Designing a minibinder for a Chloroflexota EVE domain

This site on an EVE domain-containing protein from Chloroflexota poses a mixed chemical problem: positively charged lysines and arginines lie beside nonpolar side chains and exposed loop backbone. A helical binder of 78 residues has to accommodate them all.

Target sequence: MPNTYWLINLKSEEYLKNSSNKRNQIFTNRDNKKVSRMLSGDMLIFYISDKNRFVGISEIRSDEAEELSNKNLSIKVKKINHLNINNSVDGDQIGPRLEYVKRWAPEKWRLAMVGSLHIISQNDYNLIDSSIKSHLN

Starting binder: SDNDVIDAVEDAFHEYGDQLSREDMELIAALVNGDMAGFTQTMKDKLIAALRRLVKLAEGHIEDPEELMERLEKIVQQ

Predicted structure:
Amino acid sequence: MPNTYWLINLKSEEYLKNSSNKRNQIFTNRDNKKVSRMLSGDMLIFYISDKNRFVGISEIRSDEAEELSNKNLSIKVKKINHLNINNSVDGDQIGPRLEYVKRWAPEKWRLAMVGSLHIISQNDYNLIDSSIKSHLN
Amino acid sequence: SDNDVIDAVEDAFHEYGDQLSREDMELIAALVNGDMAGFTQTMKDKLIAALRRLVKLAEGHIEDPEELMERLEKIVQQ
């Protein structure tokens, strides 16, 4: 079964709040329809919108999200590569090249990221993954 | 629920948003992202106008565009 490649758009505060949790990714209930479609083996790319950075990748490790008492959703993940926001992939180096933003003028590519959770192509995933890996060293 | 209305706007924005002015795009983006804190009444009025333009572009895919706009206006004015 082919994996789905997800892109989450977070502000840096939200990303950092979850960063100490090594095994679970938290989503707001607004995303419940999309999160319910996530399957083990799917990949999740992190775009930090207030900093304009691609910062990391996690792998989804469960087929079911748990609803927490505050109605947020929790799904098991494995962190693959996560960079410090301040030393991560500059969004403007990658974003205009994404197939996901093809209908937008290159200078407006950030507007294609509107919304919290997106599905991207394998080609876009590979481009972002390669860029993140090049920043590890 | 209000999530369904915002999801419809998000879907229309991704399909037709590049046909809008930069100002309209930024106002609608703020709504979808929940970044409306501090909007003046003037900004809310401009957002409602931007939403009408977006709904007009997307109307062939919307079951009841007038109902959608009524619900959007209530959300914006909150």
């Amino acid at each position: 079964m082919p994996n789905t490649y997800w892109l989450i758009n977070l502000k840096s505060e939200e990303y950092l709040k979850n960063s100490s949790n090594k095994r679970n990714q938290i989503f707001t209930n607004r995303d419940n329809k999309k999160v319910s479609r996530m399957l083990s083996g799917d990949m999740l790319i992190f775009y930090i919108s207030d900093k304009n950075r691609f910062v990391g990748i996690s792998e989804i490790r469960s087929d079911e999200a748990e609803e927490l008492s505050n109605k947020n959703l929790s799904i098991k993940v494995k962190k693959i590569n996560h960079l410090n926001i301040n030393n991560s992939v500059d969004g403007d180096q990658i974003g205009p090249r994404l197939e996901y933003v093809k209908r937008w003028a290159p200078e407006k590519w950030r507007l294609a990221m509107v919304g919290s959770l997106h599905i991207i192509s394998q080609n876009d995933y590979n481009l972002i993954d390669s860029s993140i890996k090049s920043h590890l060293n | 629920s209000d999530n369904d209305v915002i999801d419809a706007v998000e879907d229309a924005f991704h399909e037709y948003g590049d046909q809008l002015s930069r100002e309209d795009m930024e106002l609608i983006a703020a709504l979808v992202n929940g970044d409306m804190a501090g909007f003046t009444q003037t900004m809310k009025d401009k957002l409602i106008a931007a939403l009408r333009r977006l709904v007009k572009l997307a109307e062939g895919h919307i079951e009841d565009p007038e109902e959608l706009m009524e619900r959007l206006e209530k959300i914006v004015q909150q």

All structures and outcomes here are computed, and only experiments could confirm them. Mutations are always in the binder, and each variant is made from and compared with the parent, the best design so far.

1. Q: Asp18 in helix 1 rests against target Trp104. What does Asp18 to Thr do? A: It gives a predicted gain and is kept. Thr18 touches target Arg103 as well as Trp104, and binder Arg22 reaches target Lys108. An uncharged side chain probably suits the aromatic ring better.

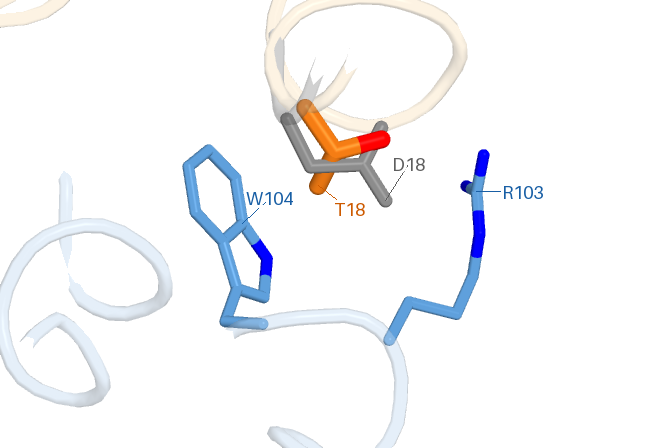
Asp18 to Thr, with the old side chain gray, the new one orange, and target Arg103 and Trp104 blue. Only one of the repeated predictions is pictured each time, with dashes for its possible hydrogen bonds; the text counts only contacts that most of the models share.

2. Q: Met25 in helix 2 contacts target Trp104 and Leu111. How does Met25 to Leu fare? A: It is superior by the score and becomes the parent. Both contacts persist, although binder Arg22 leaves target Lys108. The shorter side chain may fit this space more easily.

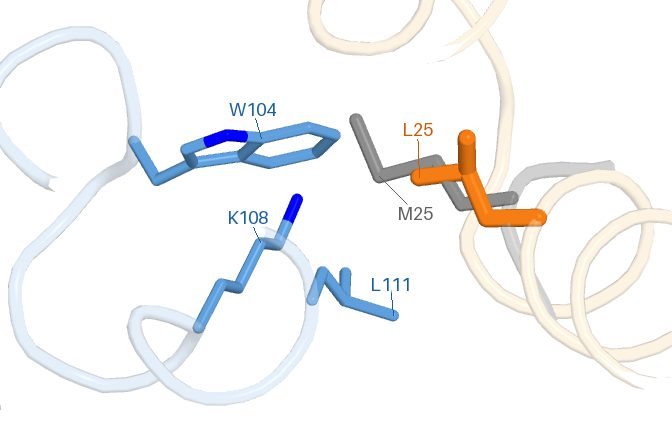
Met25 to Leu, with target Trp104, Lys108 and Leu111.

3. Q: Val32 in helix 2 touches target Val114, and its backbone hydrogen-bonds to target Arg30. What follows from Val32 to Lys? A: A large predicted loss, so the parent stays. No reliable binding pose emerges. A long, charged side chain is probably ill suited to this nonpolar contact.

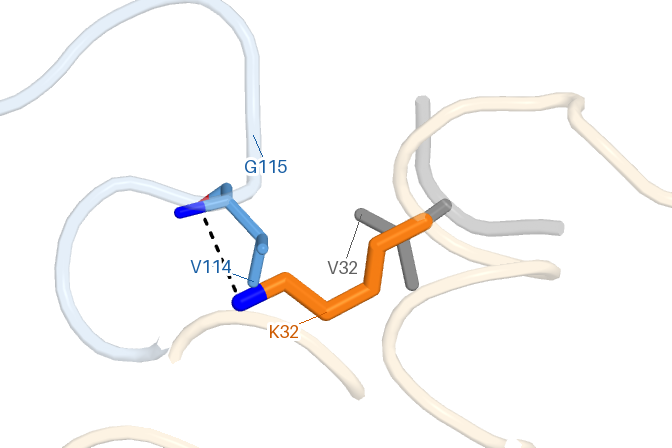
Val32 to Lys, with target Val114 and Gly115.

4. Q: The backbone of Glu15 in helix 1 hydrogen-bonds to target Arg103. What happens with Glu15 to Arg? A: The prediction is about level, and Glu15 stays. The bond survives, plausibly because it needs no particular side chain, and binder Arg22 again touches target Lys108.

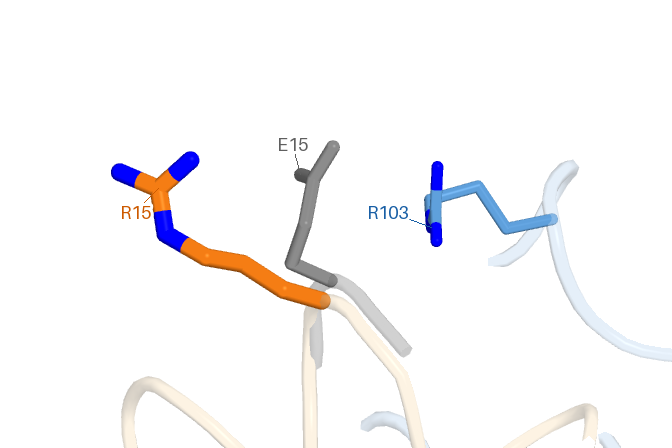
Glu15 to Arg, beside target Arg103.

5. Q: Glu10 in helix 1 forms a salt bridge with target Lys34. What does Glu10 to Val do? A: It is expected to reduce affinity and is dropped. Val10 touches target Gly115, while binder Ala29 loses target Val114 and binder Asn33 loses its bond to Gly115. Removing the charge pair may unsettle neighboring contacts.

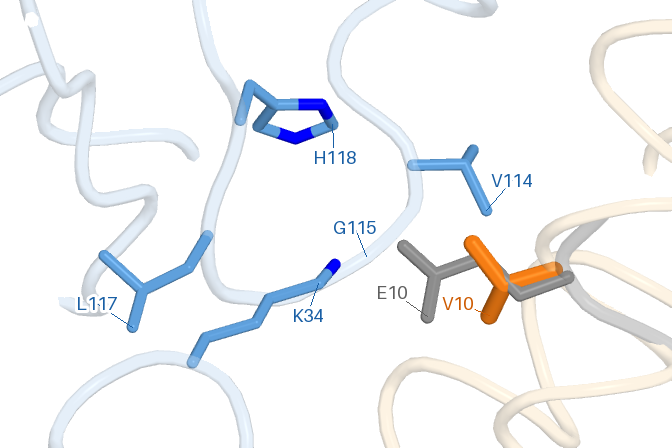
Glu10 to Val, with target Lys34, Val114 and Gly115.

6. Q: Phe13 in helix 1 nestles against target Trp104, Leu111 and Val114. How does Phe13 to Trp compare? A: It is inferior by the score, so Phe13 remains. Trp13 keeps those partners and hydrogen-bonds to the Leu111 backbone. Binder Asn3 and His14 gain contacts with target Asn29 and Tyr100, respectively, but binder Leu25 and Asn33 lose theirs with target Leu111 and Gly115. The larger ring may displace helix 2.

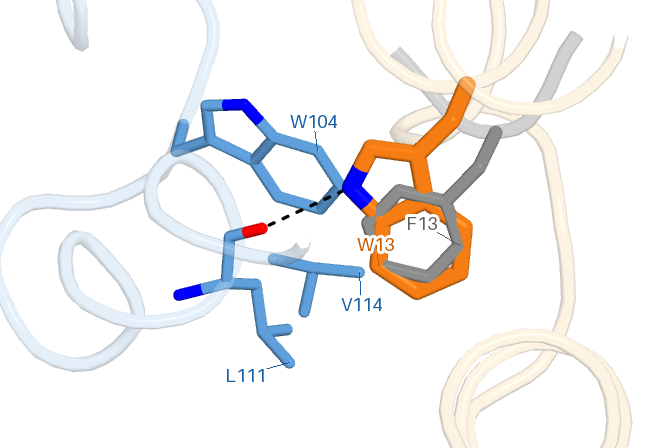
Phe13 to Trp, among target Trp104, Leu111 and Val114.

7. Q: Glu10 pairs with target Lys34. What is the effect of Glu10 to Asp? A: A predicted loss leaves the parent in place. Asp10 only grazes target Arg30, Lys34, Val114 and Gly115, suggesting that the charge needs glutamate's extra reach.

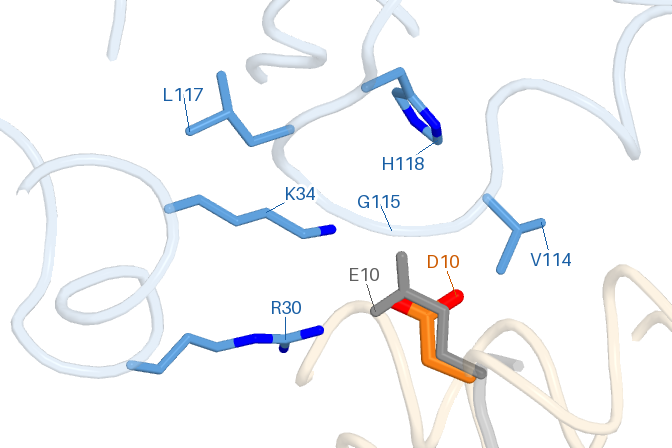
Glu10 to Asp, with target Arg30, Lys34, Val114 and Gly115.

8. Q: Leu25 lies against target Trp104 and Leu111. What about Leu25 to Tyr? A: Reduced affinity is expected, and the mutation is set aside. Tyr25 keeps Leu111 and hydrogen-bonds to target Lys108 but loses Trp104. Its ring may be too bulky to sit where leucine does.

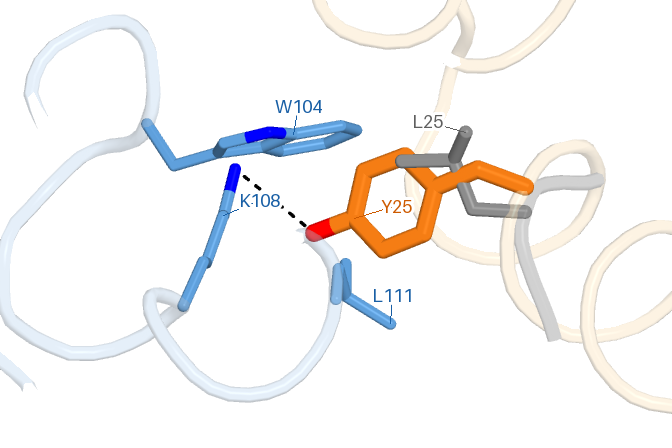
Leu25 to Tyr, with target Trp104, Lys108 and Leu111.

9. Q: His14 in helix 1 touches target Ala112, hydrogen-bonds to the target Val114 backbone, and bonds through its own backbone to target Arg103. Ala29 in helix 2 touches Val114. What do His14 to Asn and Ala29 to Met do together? A: The predicted loss is large, and neither is kept. The binder cannot be placed with confidence. Lost histidine contacts, crowding by methionine, or both could be responsible.

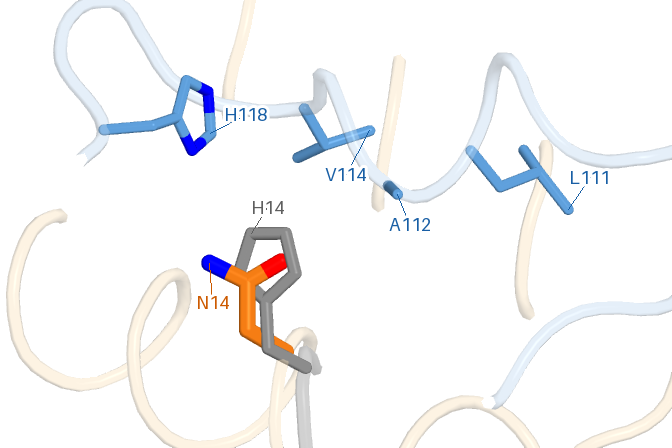
His14 to Asn, with target Leu111, Ala112, Val114 and His118.

10. Q: Asn33 in helix 2 hydrogen-bonds to the backbone of target Gly115. How does Asn33 to Ile fare? A: It is far inferior by the score and is discarded. The modelled complex is uncertain, perhaps because isoleucine's side chain cannot supply that bond.

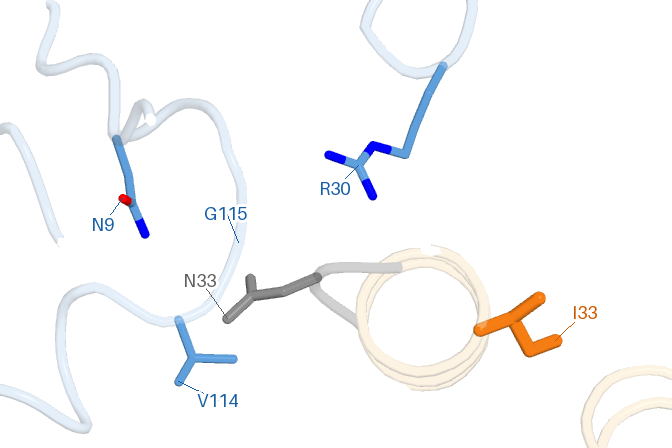
Asn33 to Ile, overlaid on the parent's pose, with target Asn9, Arg30, Val114 and Gly115.

11. Q: Arg22 in helix 2 brushes target Glu107 and Lys108, while Leu25 contacts target Trp104 and Leu111. What comes of Arg22 to Asp with Leu25 to Asn? A: The pair is expected to enhance affinity, and both carry forward. Asp22 forms a salt bridge with Lys108, and Asn25 touches only Leu111. The charge pairing may help, but neither mutation is tested alone.

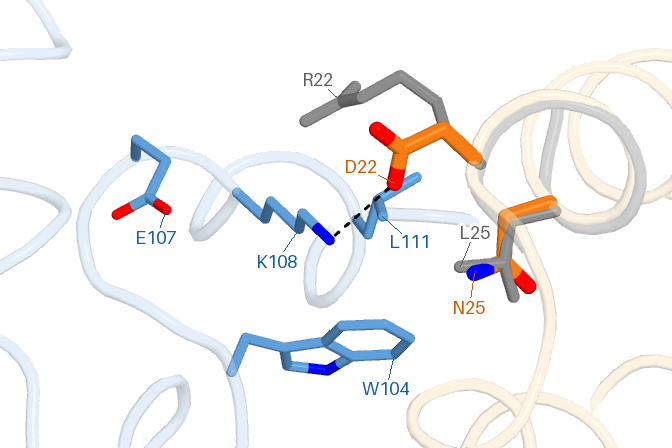
Arg22 to Asp and Leu25 to Asn, with target Trp104, Glu107, Lys108 and Leu111.

12. Q: Glu15 bonds through its backbone to target Arg103. What does Glu15 to Ala do? A: The prediction hardly moves, and the parent stays. Alanine makes the same bond, so the side chain appears to contribute little.

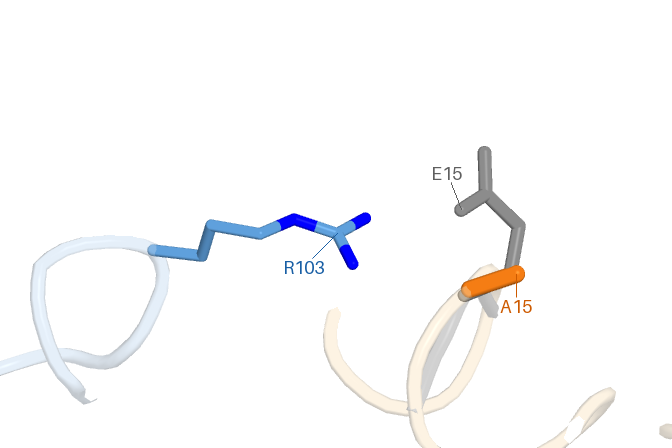
Glu15 to Ala, beside target Arg103.

13. Q: Asp22 has a salt bridge to target Lys108. How does Asp22 to Gln compare? A: The two are about equal by the score, and Asp22 is retained. Gln22 makes only marginal contact with target Lys108 and Leu111. The bridge therefore seems dispensable, and may not explain the predicted gain in variant 11.

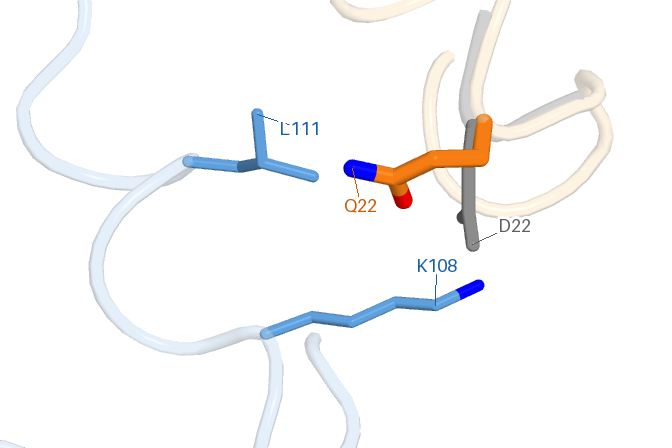
Asp22 to Gln, with target Lys108 and Leu111.

14. Q: In this parent, Glu10 pairs with both target Arg30 and Lys34. What follows from Glu10 to Ile? A: A predicted loss, so Glu10 stays. Ile10 touches target Gly115, and binder Ala29 leaves target Val114. Binder Asn33 trades its Gly115 bond for one from its own backbone to target Lys11. As with valine, nonpolar contact apparently cannot replace the salt bridges.

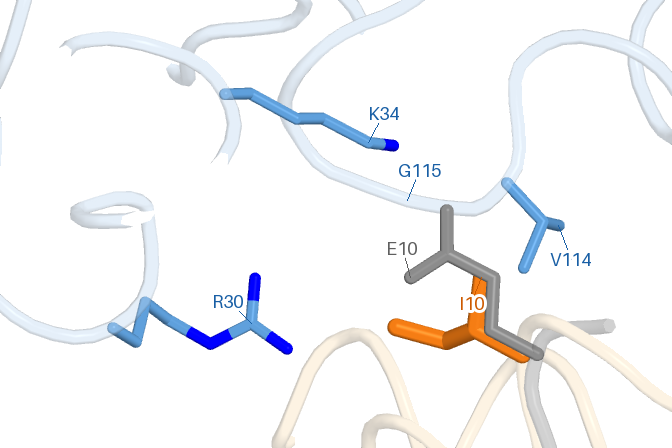
Glu10 to Ile, with target Arg30, Lys34, Val114 and Gly115.

15. Q: Thr18 sits against target Arg103 and Trp104. What about Thr18 to Met? A: Enhanced affinity is expected, and this variant becomes the parent. Met18 keeps both partners, though binder His14 loses its backbone bond to Arg103. A longer, less polar side chain may cover the ring and arginine's carbon chain better.

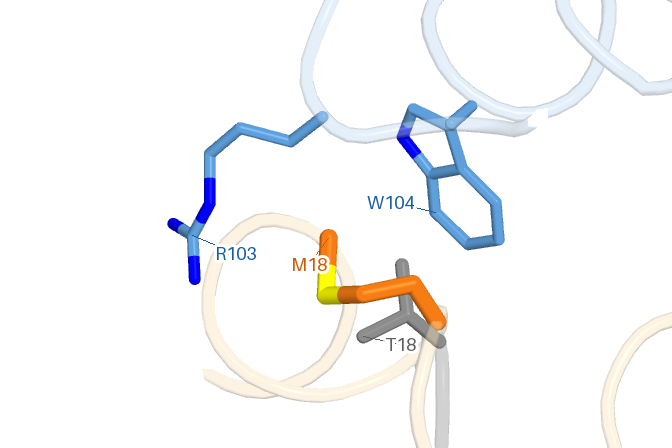
Thr18 to Met, with target Arg103 and Trp104.

16. Q: Met18 contacts target Arg103 and Trp104, and Asn33 bonds to the target Gly115 backbone. How do Met18 to Thr and Asn33 to Asp fare together? A: The variant is inferior by the score and is dropped. Those contacts persist, and Asp33 also touches target Val114. Undoing variant 15 probably contributes, leaving the effect of Asp33 unclear.

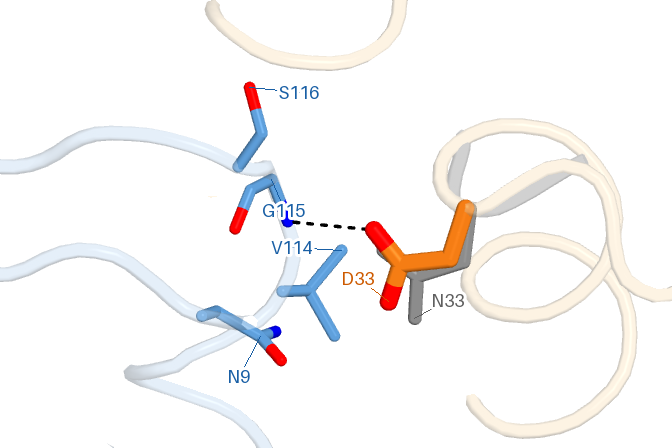
Asn33 to Asp, with target Asn9, Val114, Gly115 and Ser116.

17. Q: Ile6 in helix 1 leans on target Arg30, and Asp22 pairs with target Lys108. What do Ile6 to Gln and Asp22 to Trp do? A: Together they bring a predicted loss, and neither is kept. Gln6 scarcely reaches Arg30, while Trp22 lies against target Glu107 and Lys108 without a salt bridge. Either looser packing or the added bulk could be the cause.

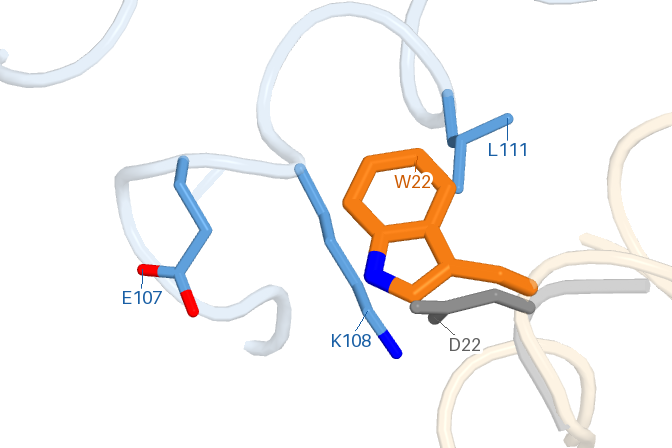
Asp22 to Trp, with target Glu107, Lys108 and Leu111.

18. Q: Glu15 now has a salt bridge as well as its backbone bond to target Arg103. What happens with Glu15 to Gln? A: Predicted affinity is essentially unchanged, and the parent stands. Only the backbone bond remains, suggesting that this bridge adds little.

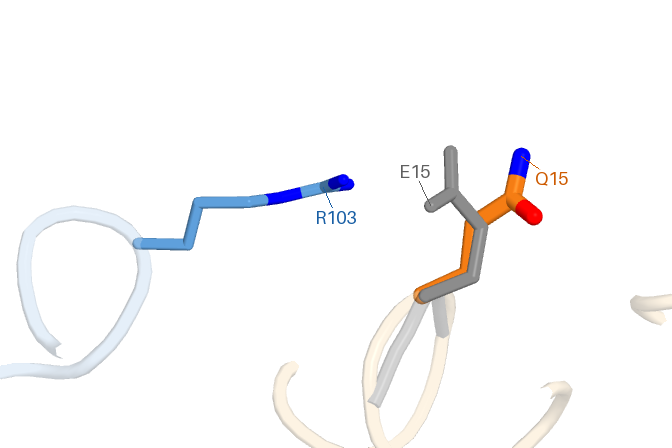
Glu15 to Gln, beside target Arg103.

19. Q: Glu10 pairs with target Arg30 and Lys34, and Gly17 in helix 1 skims target Trp104. What comes of Glu10 to Ser with Gly17 to Tyr? A: They are expected to reduce affinity greatly, and both are dropped. No dependable pose is found. Losing glutamate probably hurts, as before, but the tyrosine's share cannot be separated.

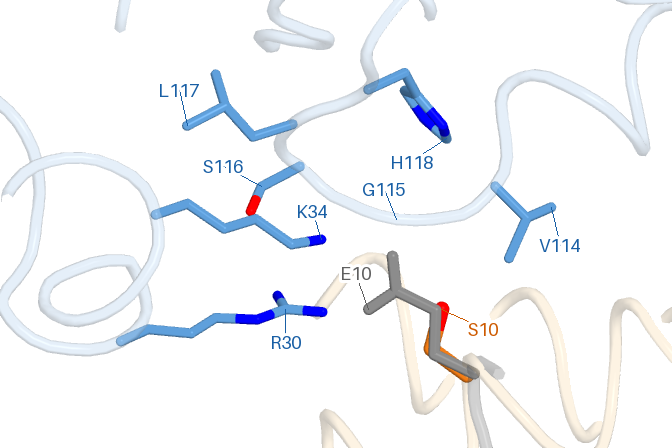
Glu10 to Ser, with target Arg30, Lys34, Val114 and Gly115.

The best design overall is variant 15, which is far superior to the start by the score and has a confidently predicted interface. Its net mutations are Asp18 to Met, Arg22 to Asp and Met25 to Asn.

Final binder: SDNDVIDAVEDAFHEYGMQLSDEDNELIAALVNGDMAGFTQTMKDKLIAALRRLVKLAEGHIEDPEELMERLEKIVQQ

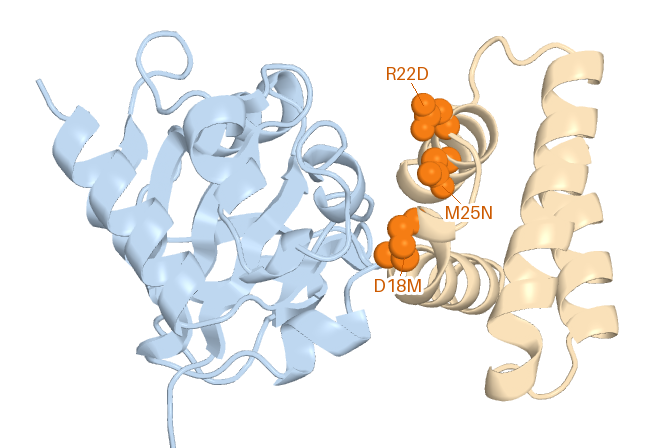
The final complex, with the target pale blue, the binder pale orange, and side chains that differ from the start as orange spheres.

The predictions favor a binder with glutamate at position 10, long enough to reach target Arg30 and Lys34, and phenylalanine at 13 against target Trp104, Leu111 and Val114. Beside target Arg103 and Trp104, position 18 does best with methionine, then threonine, then aspartate. Binder Val32 supplies a compact nonpolar contact with target Val114, and binder Asn33 a hydrogen bond to the target Gly115 backbone. Binder His14 and Ala29 are worth preserving, and Asp22 with Asn25 is favored, although the evidence in each case concerns the pair.

Not every salt bridge seems to matter: binder position 15 tolerates arginine, alanine and glutamine, and position 22 accepts glutamine. The predictions argue against shortening or neutralizing binder Glu10, enlarging the ring at 13, and placing tyrosine at 25, lysine at 32 or isoleucine at 33.